Nanobody variants against RecX

The target was the regulatory protein RecX from unclassified Candidatus Saccharibacteria.

Target sequence: MKITSITPQQRTEGRYSVYVDGEFALGVGEDELVRLGLYTGQELTGDQLERARAEAEFSKAYQRVVNYISIRPRSEREITDYMRRKSYSVETARAVLDKVKRLQLVDDQAFARSWVEWRQSTTPRSRYQLQQELGQKGVDEETIEEALSGIDENEQVHVARALIDKKGHRYSSRQKLMSYLSRQGFTYDTIQKALDEEAE

Starting nanobody (VHH), numbered sequentially along the chain: QVQLQESGGGLVQAGGSLRLSCAASGYTYIFYPMGWYRQAPGKEREFVAAINIVGKTNYADSVKGRFTISRDNAKNTVYLQMNSLKPEDTAVYYCAALNGFSRRYGYWGQGTQVTVSS

Structure prediction before any mutation:
């Protein structure tokens, strides 16, 4: 098999189309051209072409994952799910995840701490709600518990009081309000303190 | 708690250069966009430069081409290389970090003085 041309892609700066025996074979970045040593007229075996395709898949997946991370922090599971939705191979997904972890672009501890900090500064949640949200992101239990370690009972009472002030008038009885707060994930002790104490 | 510590400020003649550093400590905040603001006496704090976790940069028009922001994610440190300094660059320079889920900077350093003499 012979590389018959390497042409720049019109709308994708720094990317090239590689043609083998006159047909499109793969797209690559400029760094990949150099690293893989690809040139017009080069002879390739089937194995060499498959290795080049695997490297091209990795490079494309890595670029997309980096862009995905640049929008907001991502958990490890969000990254692996993203790559599965894009139909990248298991080998590519593992290699990309390993690289972004080495570069410290993915860290579930940092993710969970940032999530809790953000939630409690914008739309405060019960400890239970935070645990469920982080679990849905695929963060393990030990990491979740560490991220929640700074949330104490006084903070949860304040959160529950704020919710009572905002929505308490919608409930015809203390029991219905307590049931609502329980469904929001507050403990019984927290609910009692929030209802029995005035806000400071 | 995240703490930000600036360093590298000082006195320099017009046309000179300085390099500011900002190190984050307390937690690993590798996902946080980081940036620099400055405040001259009697003026409001103004944006200078920002860099996100993947290295994409933004600059205020007044510093484009003269200032370069960079980051070392492994050290949670951001740098501001300031070249061709002018007297109007004289200010206290503040490092800021953004929680990656937020649109507002949540953490600020105490600032480092930069003085450019004519």
């Amino acid at each position: 098999m012979k590389i018959t041309s390497i042409t720049p892609q019109q709308r994708t700066e720094g990317r090239y189309s590689v043609y083998v025996d006159g047909e499109f074979a793969l797209g690559v970045g400029e760094d990949e051209l150099v690293r893989l040593g690809l040139y017009t007229g080069q002879e390739l075996t089937g194995d060499q072409l498959e290795r080049a395709r695997a490297e091209a898949e990795f490079s494309k997946a890595y670029q997309r994952v980096v862009n995905y991370i640049s929008i907001r922090p991502r958990s490890e599971r969000e990254i692996t799910d993203y790559m599965r939705r894009k139909s990248y191979s298991v080998e590519t997904a593992r290699a990309v995840l390993d690289k972004v972890k080495r570069l410290q672009l993915v860290d579930d501890q940092a993710f969970a701490r940032s999530w809790v900090e953000w939630r409690q500064s914008t739309t405060p949640r019960s400890r239970y709600q935070l645990q469920q949200e982080l679990g849905q992101k695929g963060v393990d239990e030990e990491t979740i518990e560490e991220a929640l370690s700074g949330i104490d009972e006084n903070e949860q009472v304040h959160v529950a009081r704020a919710l009572i002030d905002k929505k308490g008038h919608r409930y015809s009885s203390r029991q219905k309000l307590m049931s609502y707060l329980s469904r929001q994930g507050f403990t019984y002790d927290t609910i009692q303190k929030a209802l029995d104490e005035e806000a400071e | 708690q995240v703490q930000l510590q600036e360093s590298g400020g000082g006195l320099v003649q017009a046309g000179g250069s300085l390099r500011l550093s900002c190190a984050a400590s307390g937690y690993t905040y590798i996902f946080y966009p980081m940036g620099w603001y400055r405040q001259a006496p009697g003026k409001e704090r103004e944006f200078v430069a920002a860099i996100n976790i993947v290295g994409k940069t933004n600059y205020a028009d007044s510093v484009k081409g003269r200032f370069t922001i960079s980051r070392d994610n492994a050290k949670n440190t951001v740098y501001l290389q300031m070249n061709s300094l002018k007297p109007e660059d004289t200010a206290v320079y503040y490092c800021a970090a953004l929680n990656g889920f937020s649109r507002r900077y949540g953490y600020w350093g105490q600032g480092t003085q930069v003085t450019v003499s004519s």

All structures and binding outcomes below were computed, and none was checked by experiment.

1. The edits were F101->W and S102->A, both in the binder's CDR3. F101 had rested against target R72, P73, F111, S114, W115 and W118, with a backbone hydrogen bond to W118, which S102 only grazed. The variant was predicted to bind less tightly than the starting design, which remained the reference. W101 kept the same neighbors and hydrogen-bonded to target S114, and A102 packed against W118. However, the backbone bond disappeared, binder F31 lost target L105 and V106, and binder N99 lost its hydrogen bond to target E117. The larger ring may have unsettled the surrounding fit, although the two edits were not separated.

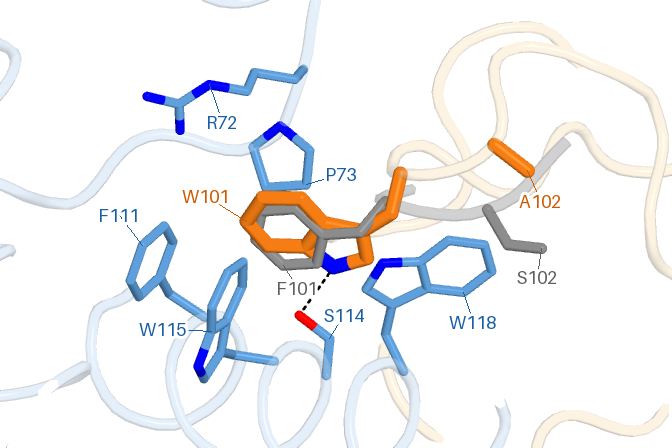
F101->W and S102->A beside target R72, P73, F111, S114, W115 and W118, with old side chains in gray, new ones in orange and target residues in blue. Each close-up shows one of several predicted models, with close polar atoms joined by dashes; the discussion ignores those that don't recur across predictions.

2. This variant combined Y27->W, N52->R and N99->Y. In CDR1, Y27 had leaned on target R113. In CDR2, N52 had brushed target S70, and in CDR3, N99 had hydrogen-bonded to target E117 and the backbone of S114. The calculations indicated that these edits strongly disfavored complex formation. No reliable bound arrangement emerged, so new contacts could not be assigned. All three side chains grew, making crowding a plausible cause, but no single edit could be blamed.

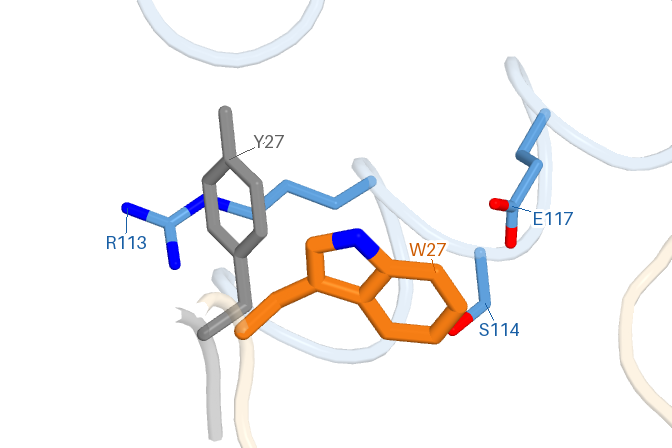
Y27->W laid onto the reference pose, near target R113, S114 and E117.

3. G100->D and Y107->S were made together in CDR3. G100 had lightly touched target R72 and P73, while Y107 had both packed against and hydrogen-bonded to target E117. With these edits, the binder was expected to grip the target far worse. Its position on the target became uncertain. Glycine fits tight spaces and unusual backbone angles, so aspartate may have distorted the loop despite the nearby positive charge of R72. Serine also lacked the reach of tyrosine, and this variant could not distinguish the two effects.

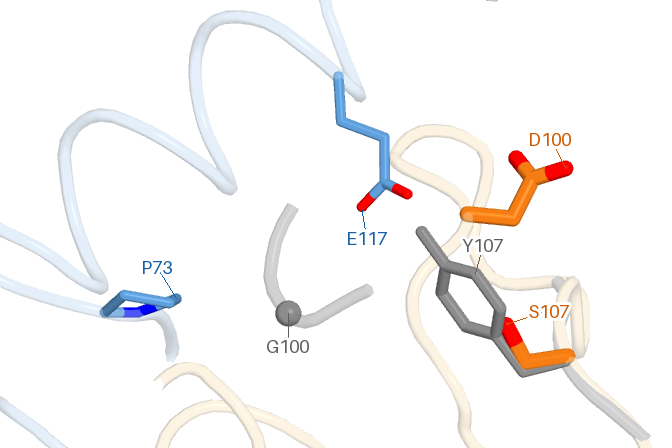
G100->D and Y107->S laid onto the reference pose, with target P73 and E117.

4. The binder received Y27->V, F101->L and Y107->E. Y27 had contacted target R113, Y107 had contacted target E117, and F101 had sat among target residues including P73, F111, W115 and W118. In the prediction, this looked like a much worse binder than the reference. There was no dependable placement from which to read contacts. Leucine is hydrophobic but lacks a flat ring to lay against aromatic neighbors, and binder E107 could have repelled target E117. Either might have contributed.

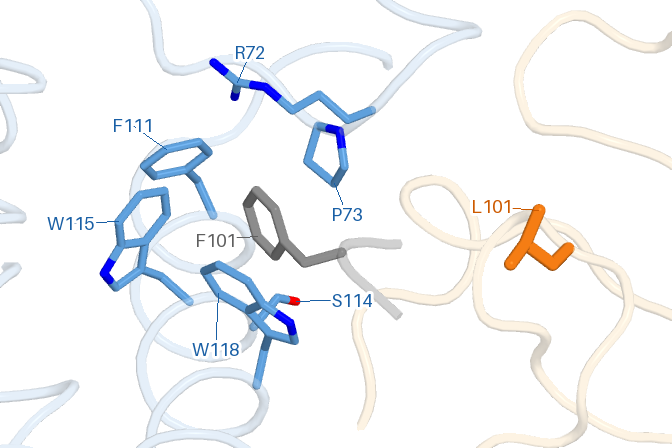
F101->L laid onto the reference pose, among target R72, P73, F111, S114, W115 and W118.

5. F101->P was tried alone, replacing the binder ring that had bridged the target's R72 and P73 loop and its helical F111, S114, W115 and W118. The variant's computed binding fell far below that of the reference. The complex could not be modelled with confidence. Proline offers much less surface than phenylalanine, restricts the backbone and has no amide hydrogen to donate, so it probably compromised both the packing and the shape of CDR3.

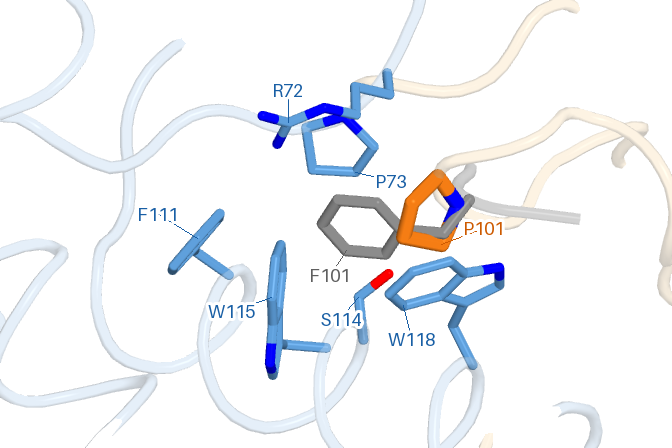
F101->P with target R72, P73, F111, S114, W115 and W118.

6. F101->Y added a hydroxyl to the same binder ring, whose target neighbors had included P73, F111, W115 and W118. Predicted binding after this edit was far worse than that of the reference. No trustworthy bound structure was obtained. A likely explanation was that this largely nonpolar site had no suitable room or hydrogen-bond partner for a hydroxyl at the ring's tip. Together with the tryptophan variant, this suggested that aromatic character alone was insufficient.

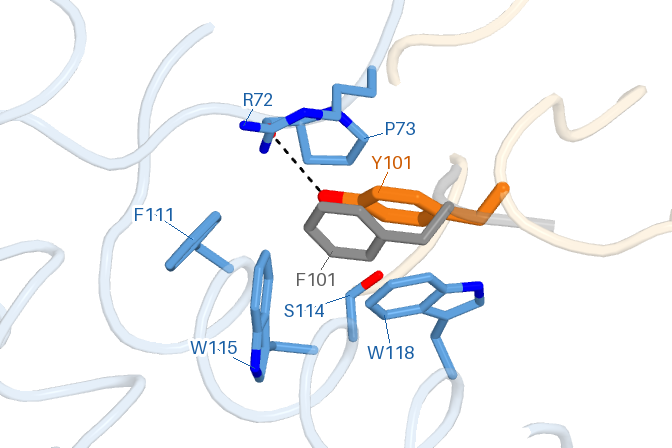
F101->Y with target R72, P73, F111, S114, W115 and W118.

7. Y27->L and Y107->A replaced the binder tyrosines that had touched target R113 and E117, respectively. The modelled complex held together about as tightly as the reference, and the edits were not carried forward. Neither new residue contacted the target consistently, and binder F31 lost target L105, V106 and D107. The two tyrosines therefore appeared dispensable. This made G100->D the likelier source of trouble in variant 3, although alanine and serine at position 107 need not behave alike.

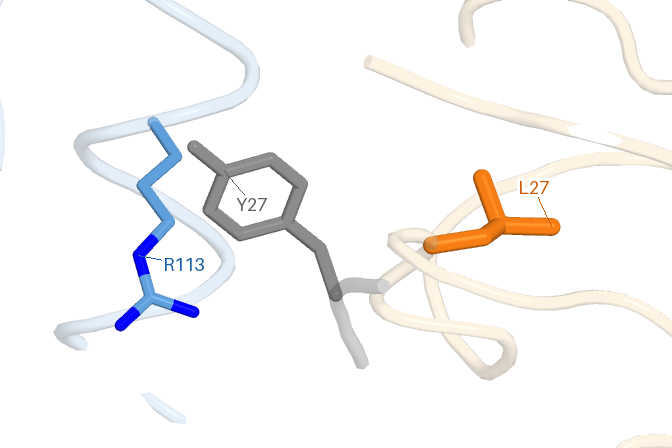
Y27->L beside target R113.

8. The edits were I30->R in CDR1 and Y105->L in CDR3. I30 had lain against target Q104, whereas binder Y105 had made no lasting contact. The calculations indicated that the pair favored complex formation, and this variant became the reference. R30 still packed against Q104, and binder L105 now reached target W118 and S121, though F101 lost its backbone hydrogen bond to W118. The added packing may have helped, as may a positive charge in the region of target D107. Neither edit was tested alone.

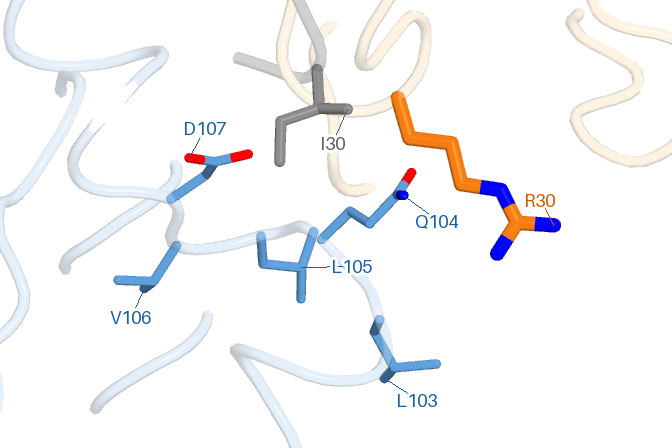
I30->R with target L103, Q104, L105, V106 and D107.

9. G106->D changed a CDR3 glycine that had no persistent contact with the target. With this edit, the binder was predicted to grip far worse than the reference. It could not be placed reliably, and lost contacts at this position offered no explanation. The effect may have been indirect, with glycine allowing a loop conformation that aspartate could not support.

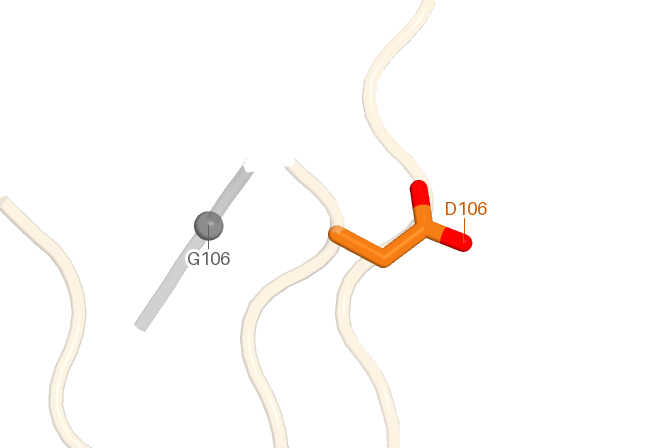
G106->D in the binder, with no target residue close enough to be drawn.

10. Y27->N put a small polar amide in place of the binder ring that had rested on target R113. The variant looked like a far worse binder than the reference in the calculations. Yet N27 kept the packing against R113 and added a hydrogen bond to it, so the contacts did not explain the result. Since leucine had been tolerated in variant 7, a preference for hydrophobic bulk within CDR1 seemed more plausible than a need to touch R113.

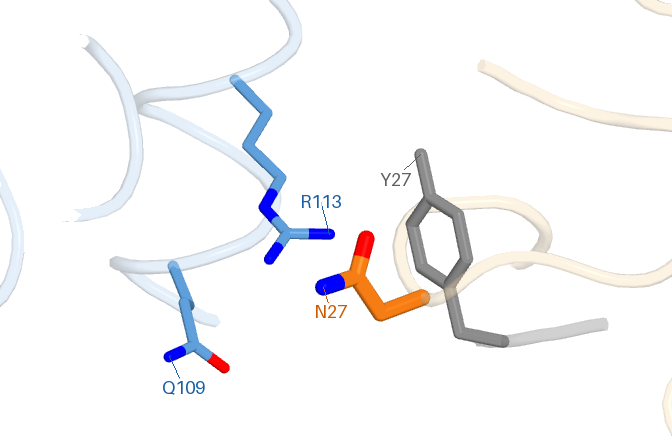
Y27->N near target Q109 and R113.

11. This variant carried K56->H, G100->V and F101->Q. Binder K56 had skimmed target N67 and S70, G100 had skimmed R72 and P73, and F101 had packed against P73, F111, S114, W115 and W118. In predicted binding, the set underperformed the reference by a wide margin. No convincing pose was found. Placing polar glutamine among the target's aromatic residues was probably costly, in keeping with the other F101 replacements, but branched valine at position 100 or the CDR2 edit could also have mattered.

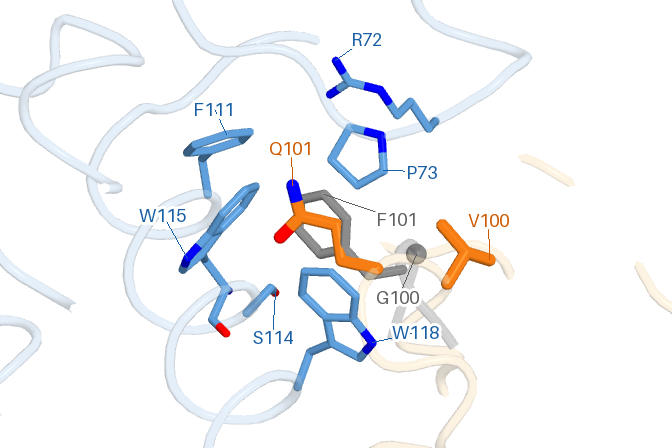
F101->Q and G100->V laid onto the reference pose, with target R72, P73, F111, S114, W115 and W118.

12. S102->D altered the CDR3 serine that had made only glancing contact with target W118. Computed binding after the edit was better than that of the reference, so D102 joined R30 and L105 in a new reference. D102 packed against W118. Elsewhere, binder R30 gained target L103, binder I53 gained target S70, and binder F31 formed a backbone-to-backbone hydrogen bond with target Q104 while losing D107. The aspartate formed no salt bridge to the target, so the benefit may have come from fuller contact with W118 and a small adjustment in how the loops sat.

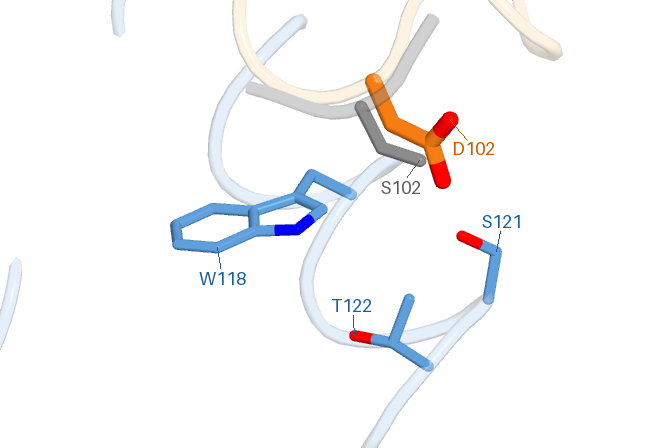
S102->D beside target W118, S121 and T122.

13. D102->G removed the binder side chain that had lain against target W118. The resulting complex was predicted to be much less tightly bound than the reference, and D102 was retained. G102 hardly reached W118, and the contacts that R30, F31 and I53 had just gained disappeared. New packing of binder Y27, V54 and N99 against target R113, I69 and W118, respectively, did not compensate. Glycine probably both sacrificed contact and loosened the backbone next to F101.

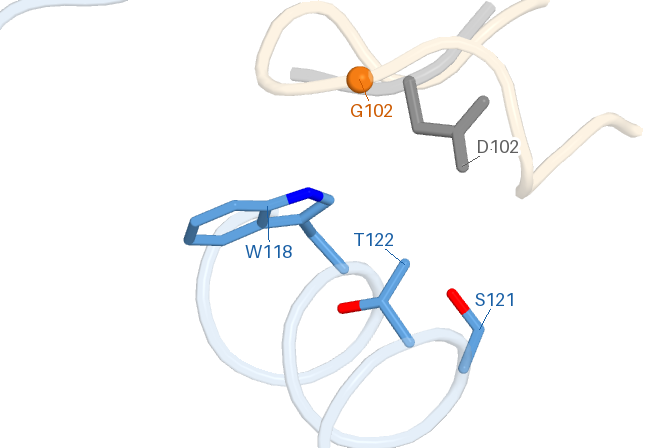
D102->G beside target W118, S121 and T122.

14. The edits were Y27->F, R30->K and L105->Y, the third restoring the starting residue. In the reference, binder Y27 had made a backbone hydrogen bond to target Q104, R30 had touched target L103 and Q104, and binder L105 had touched target W118 and S121. The calculations indicated that this combination favored complex formation, and it became the reference. The binder shifted on the target. K30 hydrogen-bonded to Q104 and formed a salt bridge with target D107, F27 grazed target E117, and Y105 met target T122. Binder T28 gained packing against target S114 and hydrogen bonds to E117, while F31 lost its backbone bond to Q104 and I53 lost target S70 and L105. The charge pairing and the recruitment of T28 plausibly outweighed those losses, but the credit belonged to the set as a whole.

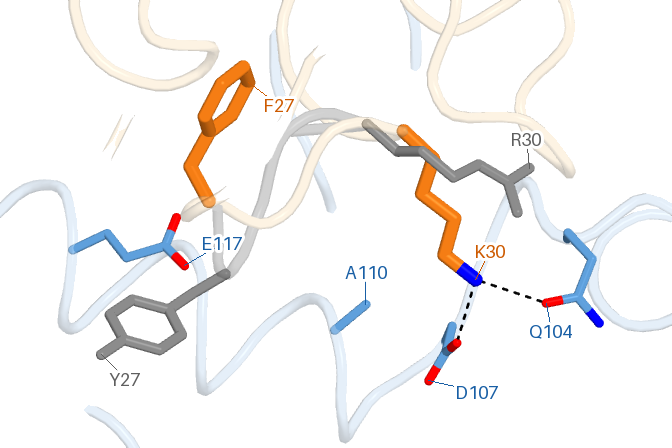
R30->K and Y27->F, with the old binder laid onto the new pose, near target Q104, D107, A110 and E117.

15. Y32->Q replaced a CDR1 tyrosine that had hydrogen-bonded to target E117. With this edit, the binder was expected to grip the target worse, and the reference was kept. Q32 made no stable target contact. Binder K30 gained packing against target A110 but lost it against D107, and binder T28 lost target S114. Glutamine can donate hydrogen bonds, but it was probably too short and flexible to present a donor where the tyrosine had.

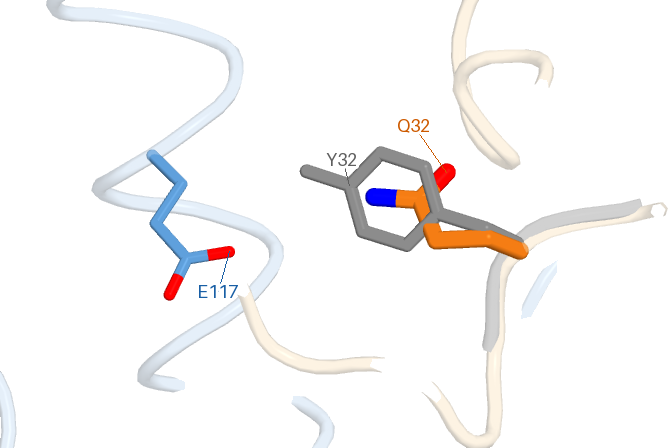
Y32->Q beside target E117.

The best design overall was variant 14, which differed from the start by Y27->F, I30->K and S102->D. Its predicted binding was far better than that of the starting nanobody, and its interface was modelled with confidence.

Final sequence: QVQLQESGGGLVQAGGSLRLSCAASGFTYKFYPMGWYRQAPGKEREFVAAINIVGKTNYADSVKGRFTISRDNAKNTVYLQMNSLKPEDTAVYYCAALNGFDRRYGYWGQGTQVTVSS

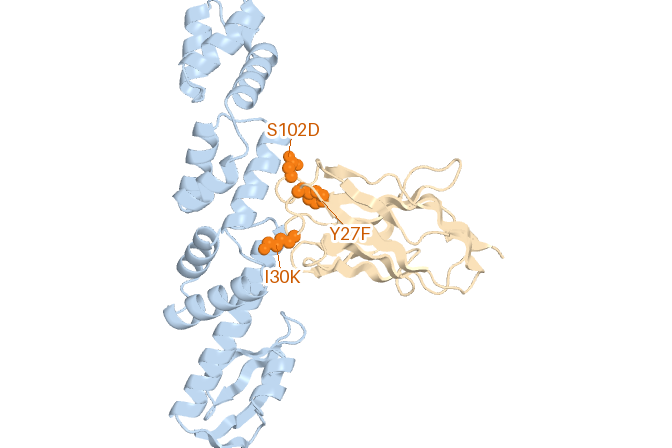
The whole final complex, with the target in pale blue, the binder in pale orange and the side chains that differ from the start as orange spheres.

For this target, the predictions favored phenylalanine at binder position 101, seated between target R72 and P73 and the helical face bearing F111, S114, W115 and W118. Beside it, aspartate at 102 was preferred to serine or glycine against W118. In CDR1, the favored design used tyrosine at 32 and threonine at 28 to hydrogen-bond to target E117, and a positive lysine at 30 to engage Q104 and D107, although position 30 was never edited alone. Hydrophobic binder residues F31, I53 and V54 together covered a surface including target V66, I69, P73, L105 and F111, and binder R103 hydrogen-bonded to the backbone of target S70 and I71. Alternatives at those four binder positions were untested.

The predictions argued against replacing F101, even with another aromatic residue, and against asparagine at 27, glutamine at 32, glycine at 102 or aspartate at 106. Keeping G100 also appeared prudent, though that evidence came only from combined edits. Binder position 27 seemed best served by a medium-sized, largely hydrophobic side chain, even when it made little contact with the target.